Engineer: The target is the flagellar FliJ protein from Methylococcaceae: MKKSDRIKTLVELKAEQEKNALKGLGIYQRKLTELENQVESLKSYRNEYQESFNQLGRDGIKISQVLEFKSFIDKLDQAIEGQEHAMCLCKEELMQKRKMWESIHHKTNGLQKVLDSTIAVETQLKSRKEQSEMDERASRLGRNSKDGI

The starting design is a minibinder of 76 residues: TTTEIIRKLAKKMTKILELLLNIANTLAEIDDDDDDDGDDGERIRAIAEEYRQALLEMLPEFPKRFKKQIPKVLRA

In silico complex, binder last:
């Protein structure tokens, strides 16, 4: 089994690891983007809810309804703050997944360069051996021709 | 009018509650897909639990038709 054959197996294994890491990174990124969009929509609706409440005159509503609206907004603001915390943690995790992919990508490229170099050396050695064998055969042929004369 | 504004507020409250449920579902999907269970995984679960508790405090605001749509993460 050639040295290049063993190295090729390692390159294929690392390339598969790189492919899987990249796929996981992409899935995580898409879900994080979806979460970010949902939270921005939530903030927008929260602001519209507050604006609609601000348009209500005090004469048009009961004090109990005012307290209910304020309690709801306070709970909603707490939920939004909690979500922003979760997004920060998810962004840190995404950064770690990106670093993992970059490490595998770098190692795969390094192994590919070693593979290419190993193949080049093996090919050159094979060509030198074949040329030496042809040169030896031609020398024997020349010696045999000279001896016949 | 006051009646129209109150109707708009109720519609907006319903939409906000729908978004809160959608966010809870997205968080549950992110937590399920995370194959790293280290300290970062535990912190994300802790934040998701805080969010779930806040939503549970808001459950009386949910119309009855949304109770069948509440994700597992909201159930006590």
């Amino acid at each position: 089994m050639k040295k290049s054959d063993r190295i090729k197996t390692l390159v294929e294994l690392k390339a598969e690891q790189e492919k899987n890491a990249l796929k996981g990174l992409g899935i995580y990124q898409r879900k994080l983007t979806e979460l970010e969009n949902q939270v921005e929509s939530l903030k927008s609706y929260r602001n519209e809810y507050q604006e609609s409440f601000n348009q209500l005159g005090r004469d048009g509503i009961k004090i109990s309804q005012v307290l209910e609206f304020k309690s709801f907004i306070d709970k909603l603001d707490q939920a939004i703050e909690g979500q922003e915390h979760a997004m920060c943690l998810c962004k840190e995790e995404l950064m770690q997944k990106r670093k993992m992919w970059e490490s595998i990508h770098h190692k795969t490229n390094g192994l590919q360069k070693v593979l290419d170099s190993t193949i080049a050396v093996e090919t050159q050695l094979k060509s030198r051996k074949e040329q030496s064998e042809m040169d030896e055969r031609a020398s024997r042929l020349g010696r045999n021709s000279k001896d016949g004369i | 009018t006051t009646t129209e504004i109150i109707r708009k507020l109720a519609k907006k409250m319903t939409k906000i509650l729908e978004l809160l449920l959608n966010i809870a579902n997205t968080l549950a999907e992110i937590d399920d897909d995370d194959d790293d269970d280290g300290d970062d995984g535990e912190r994300i679960r802790a934040i998701a639990e805080e969010y779930r508790q806040a939503l549970l405090e808001m459950l009386p605001e949910f119309p009855k038709r949304f109770k069948k749509q509440i994700p597992k993460v909201l159930r006590a």

Where do they meet?

Analyst: Along the target's helices. The binder's first helix covers a largely hydrophobic strip that includes target Leu35, Leu42, Tyr45, Tyr49, Leu56, Phe72 and Leu76. Its second helix runs past target Leu89, Gln83, Ala79 and Lys75. All structures and changes in binding here are computed predictions, with no measurement to confirm them.

Engineer: The first round gives the binder Leu27Lys/Asp40Ser. What happens?

Analyst: Predicted binding is weaker. Binder Leu27, in the first helix, rests against target Leu35 and Gln83, while Asp40, in the second, lies near the like charge of target Glu93. Putting lysine beside a leucine may cost more than relieving that repulsion gains, but the variant cannot be placed reliably.

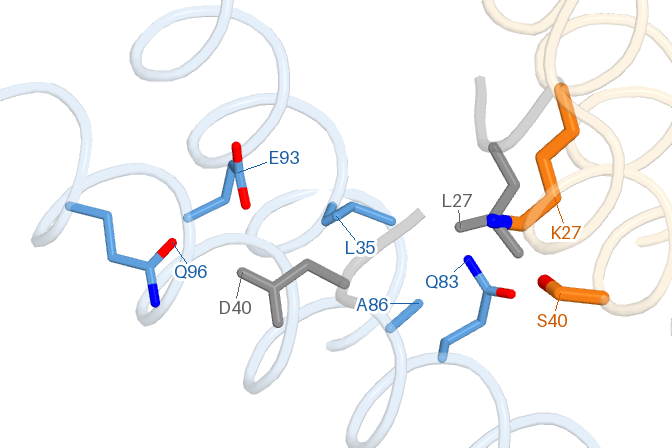
Leu27Lys/Asp40Ser near target Leu35, Gln83 and Glu93, with old side chains gray, new ones orange and target residues blue. These views use one predicted model apiece and draw its polar contacts as dashes; the text follows the consensus of the predictions, so the two can differ.

Engineer: What about Leu17Met/Arg43Tyr?

Analyst: The pair is predicted to be deleterious. Binder Leu17 touches target Phe72, and binder Arg43 lies on target Leu89 while forming a salt bridge with Glu92. Tyrosine cannot supply that charge and methionine is more flexible than leucine, so either could matter. Their new contacts are uncertain.

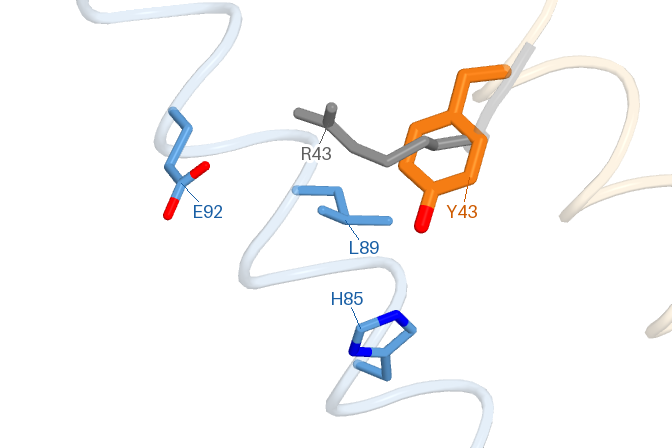
Arg43Tyr beside target His85, Leu89 and Glu92.

Engineer: And Glu29Lys/Arg43Val?

Analyst: It is expected to bind more weakly than the start. Lysine would remove the like-charge pairing of binder Glu29 with target Glu34, but valine gives up the bridge to target Glu92 and has less reach toward Leu89. With no dependable structure, that trade is only an inference.

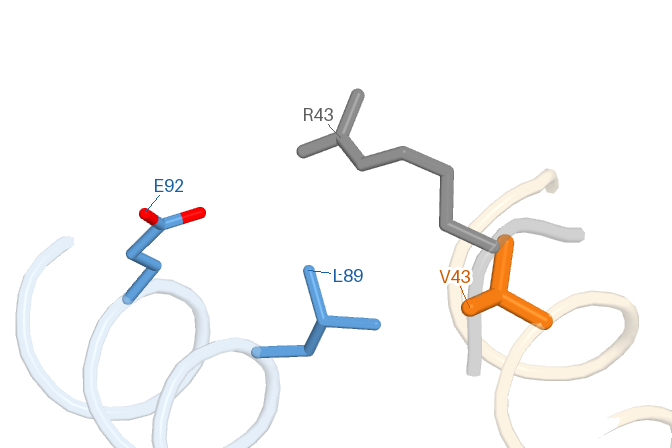
Arg43Val with target Leu89 and Glu92.

Engineer: How does Leu19Pro/Glu29Gln fare?

Analyst: Predicted binding is far weaker. Binder Leu19 sits within the first helix, against target Ser41, Leu42 and Tyr45. Proline lacks the backbone hydrogen a helix needs, making it a likelier culprit than neutralizing Glu29, although how this variant would sit is unresolved.

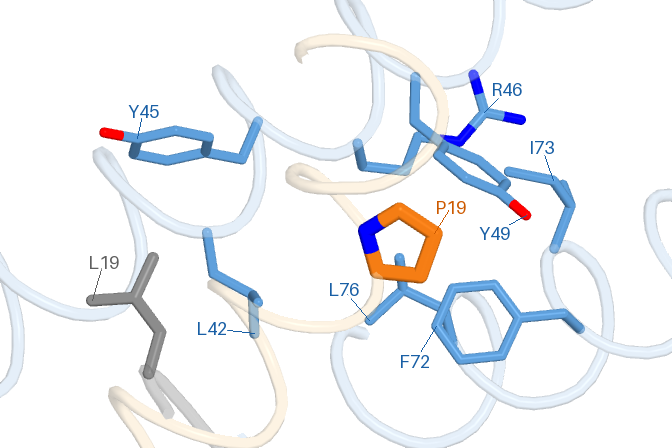
Leu19Pro laid onto the earlier design's pose, near target Leu42, Tyr45 and Tyr49.

Engineer: What does Leu19Phe/Arg43Glu do?

Analyst: It is predicted to be strongly deleterious, and no trustworthy arrangement emerges. Phenylalanine keeps a hydrophobic side chain opposite target Leu42 and Tyr45. Glutamate, however, could turn the attraction to target Glu92 into repulsion. This round alone cannot divide the blame.

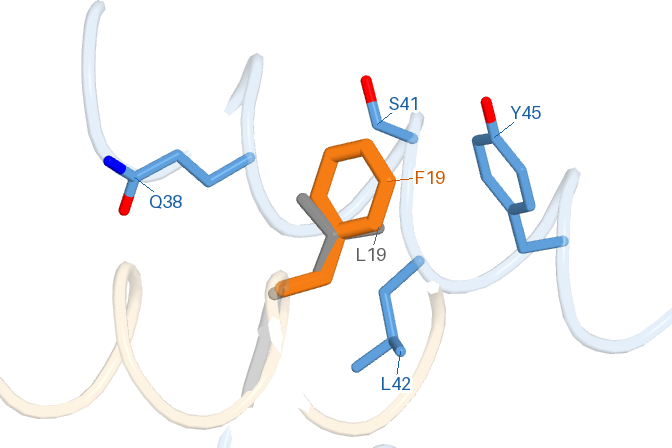
Leu19Phe among target Gln38, Ser41, Leu42 and Tyr45.

Engineer: Next is Ile5Tyr/Glu29Ile.

Analyst: Modelled binding weakens. Binder Ile5, early in the first helix, meets target Gln55 and Leu56, where a tyrosine ring might fit differently. Isoleucine at 29 removes a repulsion but offers target Glu34 no polar partner. The variant's position is too uncertain to check either idea.

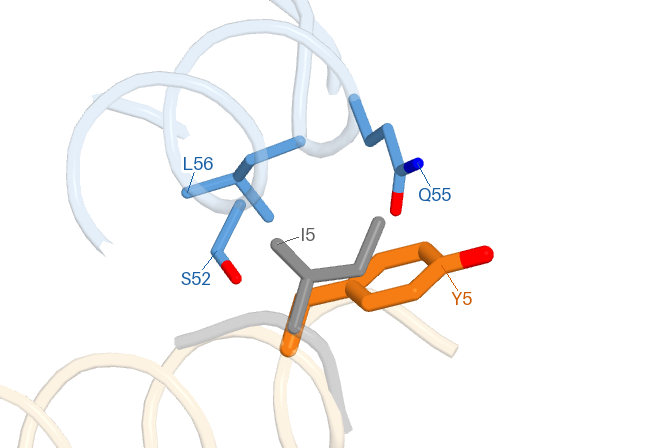
Ile5Tyr beside target Ser52, Gln55 and Leu56.

Engineer: And with Leu19Arg/Ile23Met?

Analyst: Binding is predicted to be much weaker. Both original residues lean on target Leu42, and binder Ile23 also meets target Gln38, Val39 and Gln83. A charge and a more flexible chain on successive helical turns could disrupt that packing, though the new contacts cannot be established.

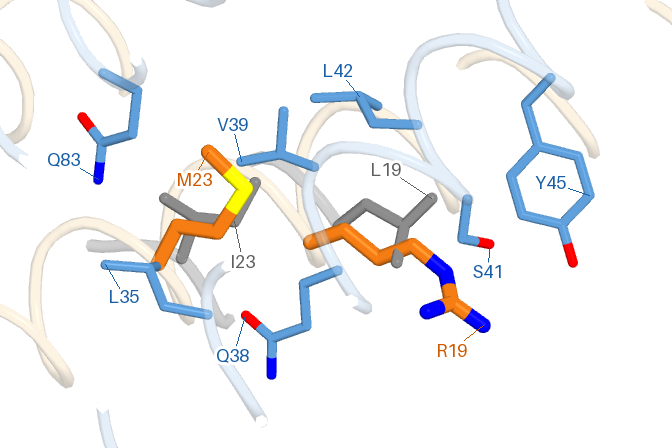
Leu19Arg/Ile23Met with target Gln38, Val39, Leu42, Tyr45 and Gln83.

Engineer: What comes of Lys15Ala/Ile30Val?

Analyst: These replacements are predicted to be deleterious. Binder Lys15 lies along target Tyr45, and binder Ile30 nestles among target Tyr28, Lys31, Leu35 and Cys90. Both side chains get shorter, so lost packing is plausible, but there is no reliable model to show it.

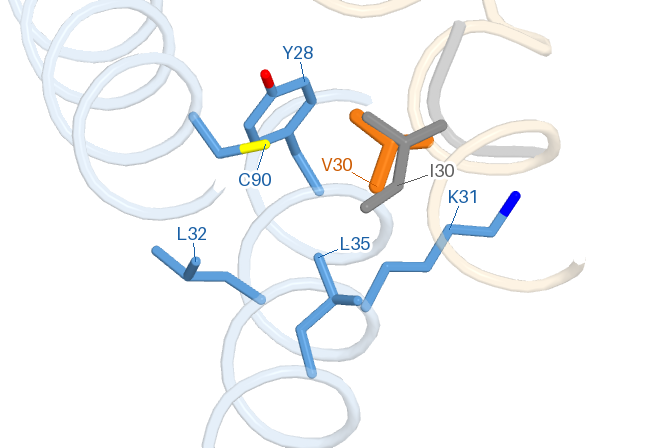
Ile30Val among target Tyr28, Lys31, Leu35 and Cys90.

Engineer: How about Lys12Asn/Arg43Trp?

Analyst: Predicted binding is weaker. Binder Asn12 hydrogen-bonds to target Glu48 where lysine makes a salt bridge, and touches target Tyr45 instead of Ser52. Binder Trp43 keeps contact with target Leu89 but loses the bridge to Glu92. A new hydrogen bond from binder Glu61 to target Ser71 apparently does not compensate for these exchanges.

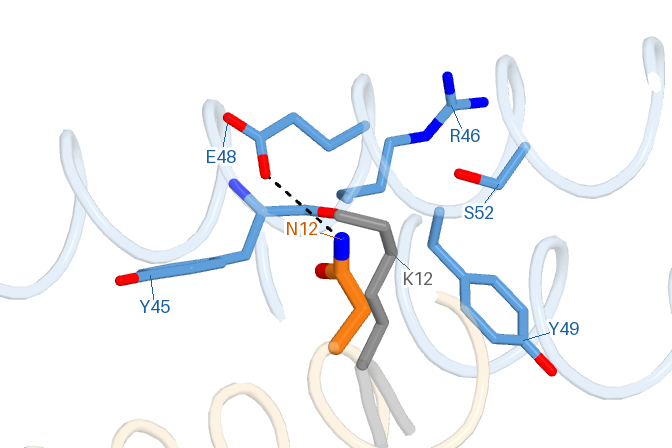
Lys12Asn near target Tyr45, Glu48, Tyr49 and Ser52.

Engineer: What is the result of Ile5Leu/Ile16Met?

Analyst: A large loss of predicted binding, so the start remains the best design so far. Binder Ile5 meets target Gln55 and Leu56 at the edge, whereas Ile16 sits centrally among target Tyr45, Tyr49, Phe72 and Leu76. Both replacements are hydrophobic, which suggests that shape matters too. Where they would settle is unclear.

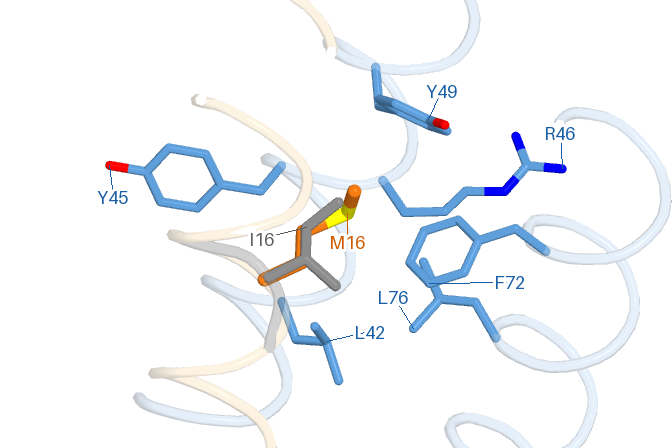
Ile16Met among target Tyr45, Tyr49, Phe72 and Leu76.

Engineer: And Leu19Phe/Tyr51Gln?

Analyst: Predicted binding is far stronger, and this becomes the best design so far. Binder Phe19 covers target Ser41, Leu42 and Tyr45, as leucine does, but with a broader surface. In the second helix, Gln51 keeps tyrosine's contacts with target Ala79 and Gln83, adding hydrogen bonds to the Ala79 backbone and to Gln83. Elsewhere, binder Thr2 bonds to the backbone of target Asp59, and binder Ile6 shifts from target Leu56 to Ile61 and Phe69.

Phe19 also appears in the unfavorable pairing with Arg43Glu, so its partner seems to matter greatly. Neither replacement here is isolated, and both carry forward.

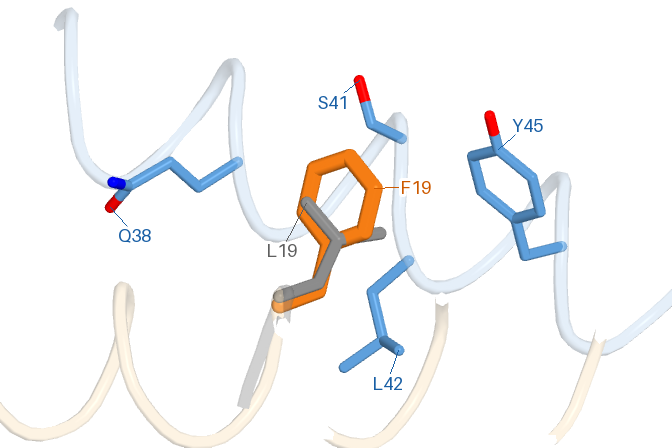
Leu19Phe with target Gln38, Ser41, Leu42 and Tyr45.

Engineer: From there, what does Gln51Asn/Glu61Thr do?

Analyst: It is predicted to be highly deleterious. The shorter Asn51 still touches target Gln83 but loses glutamine's hydrogen bonds. In the best design so far, binder Glu61 bonds to target Ser71 and forms a salt bridge with Lys75, whereas threonine only grazes the target. Both positions seem to need reach. A hydrogen bond from binder Arg43 to target His85 also disappears.

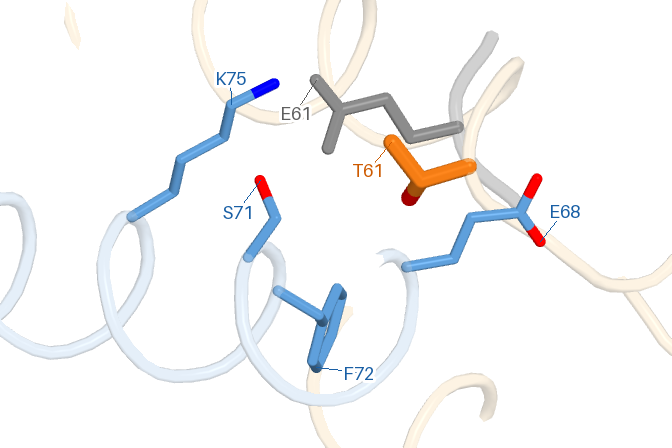
Glu61Thr near target Glu68, Ser71, Phe72 and Lys75.

Engineer: What about Lys12Leu/Ile16Glu?

Analyst: Computed binding is far weaker. Binder Leu12 gives up the salt bridge to target Glu48 and gains contact with Tyr45. Binder Glu16 loses target Tyr45 and Phe72 while placing a charge against Leu42, Tyr49 and Leu76. Burying that carboxylate is probably costly, and hydrogen bonds from the second helix to target His85 and Ser71 vanish as well.

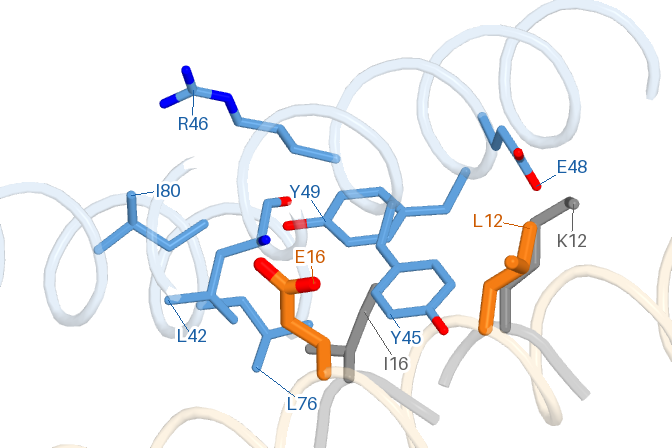
Lys12Leu/Ile16Glu with target Leu42, Tyr45, Glu48, Tyr49 and Leu76.

Engineer: Then Met13Asp/Met58Leu?

Analyst: That pair is predicted to be strongly deleterious. Binder Met13 touches target Tyr49, Phe69 and Phe72, and Met58 reaches from the second helix to target Phe72, Lys75 and Leu76. Aspartate probably suits those aromatic rings poorly, and branched leucine may not follow methionine's path. The resulting geometry remains in doubt.

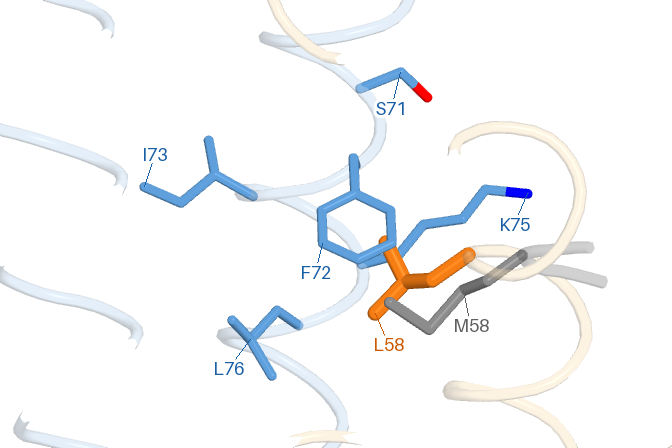
Met58Leu laid onto the earlier design's pose, near target Phe72, Lys75 and Leu76.

Engineer: How does Lys15Phe/Asn22Thr compare?

Analyst: It has weaker predicted binding. In the first helix, Phe15 meets target Tyr45 as lysine does, and position 22 only brushes target Gln38 either way, so the local contacts explain little. The cost may be indirect: binder Ile16 loses target Leu42 and Tyr49, and binder Arg43 loses its bond to target His85, despite added packing around target Gln38.

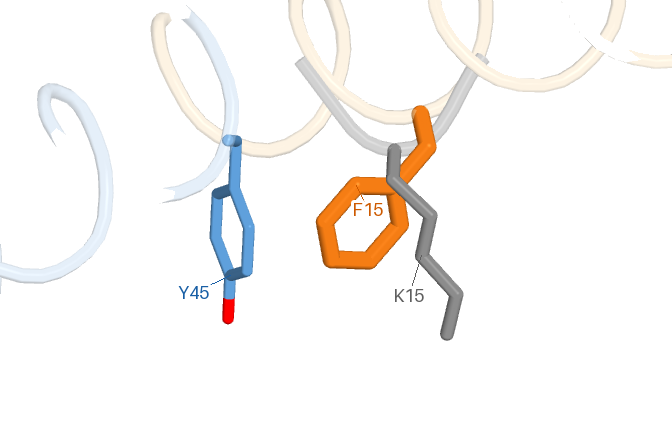
Lys15Phe beside target Tyr45.

Engineer: And Leu20Lys/Glu61Gln?

Analyst: Much weaker binding is expected. Binder Leu20 lies against target Leu42 and Leu76, probably a poor place for a charge. Glutamine at 61 could still hydrogen-bond to target Ser71, but cannot form a salt bridge with Lys75. No convincing complex is available to distinguish these effects.

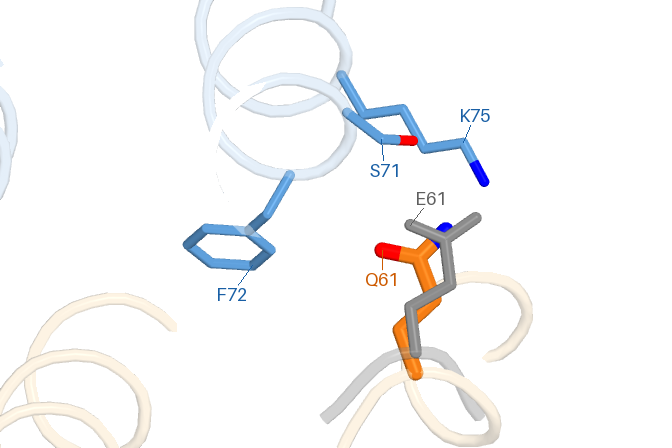
Glu61Gln with target Ser71, Phe72 and Lys75.

Engineer: What happens with Lys12Leu/Glu61Met?

Analyst: The pair is predicted to be beneficial, and both join the best design so far. Binder Leu12 lies against target Tyr45, Glu48 and Tyr49, while Met61 rests on target Ser71, Phe72 and Lys75. Each trades a salt bridge for hydrophobic contact beside an aromatic ring, and binder Lys8 takes over the bridge to target Glu48. This apparently outweighs losing the hydrogen bonds to target Ser71 and the Asp59 backbone, along with binder Ile6's newer contacts. Since Leu12 is tolerated here, Ile16Glu looks the likelier problem in their shared round.

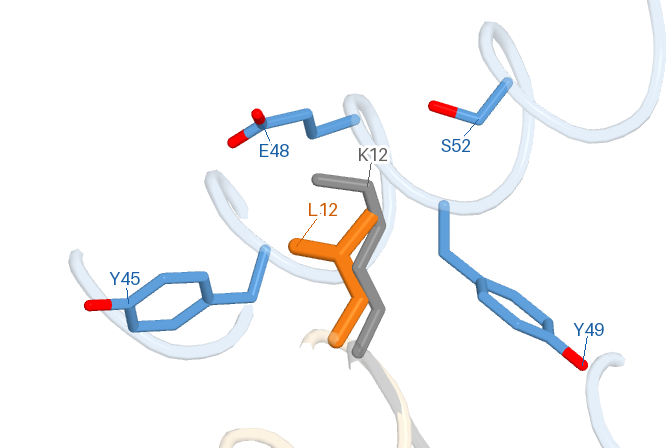
Lys12Leu near target Tyr45, Glu48, Tyr49 and Ser52.

Engineer: What about Thr2Arg/Asp33Glu?

Analyst: It is predicted to be neutral and is not kept. Binder Arg2 exchanges threonine's remaining hydrogen bond to target Asp59 for contact with Leu56. Binder Asp33 scarcely reaches target Lys31, while glutamate touches target Ile27. Both sit at the ends of the first helix, where such exchanges may matter little or cancel.

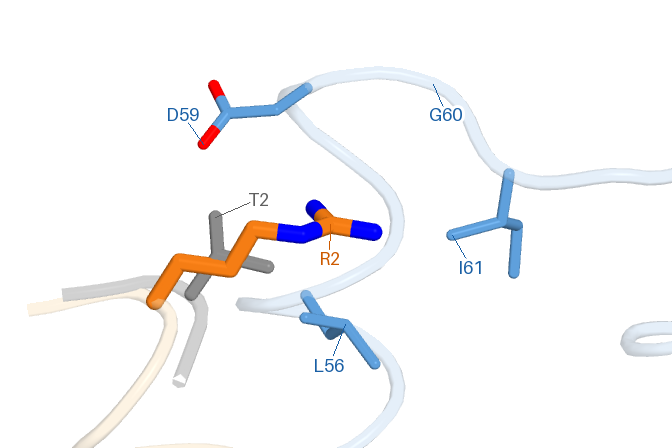
Thr2Arg beside target Leu56, Asp59, Gly60 and Ile61.

Engineer: Which design is best overall?

Analyst: The one carrying Lys12Leu/Leu19Phe/Tyr51Gln/Glu61Met, with far stronger predicted binding than the start: TTTEIIRKLAKLMTKILEFLLNIANTLAEIDDDDDDDGDDGERIRAIAEEQRQALLEMLPMFPKRFKKQIPKVLRA

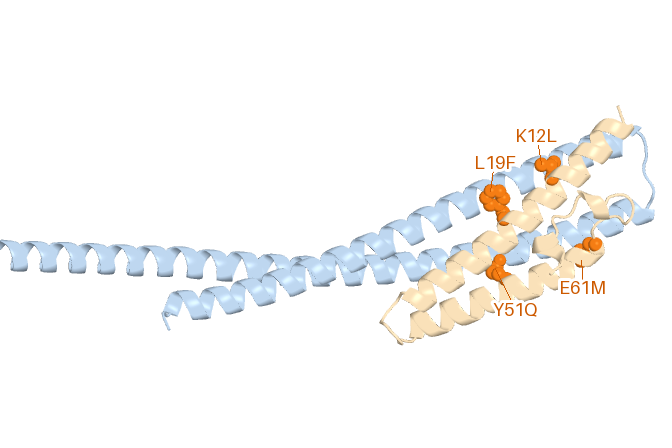
The whole final complex, with the target pale blue, the binder pale orange and side chains that differ from the start as orange spheres.

Engineer: So what does this target want from a binder?

Analyst: The predictions favor a continuous hydrophobic face on the first helix: binder Leu12, Met13, Ile16, Phe19, Leu20 and Ile23 against target Leu42, Tyr45, Tyr49, Phe72 and Leu76, extended by binder Leu27 and Ile30. On the second helix, they favor a glutamine at 51 that can hydrogen-bond to target Ala79 and Gln83, and methionines at 58 and 61 over target Phe72 and Lys75. They also favor keeping binder Arg43 near target His85, Leu89 and the acidic Glu92, since every pair that replaces it fares worse.

They disfavor charges at binder positions 13, 16, 19, 20 and 27, proline within the first helix, and shortened side chains at 51 and 61. Even conservative hydrophobic swaps call for care. Because the replacements all come in pairs, each preference at a single position remains an inference.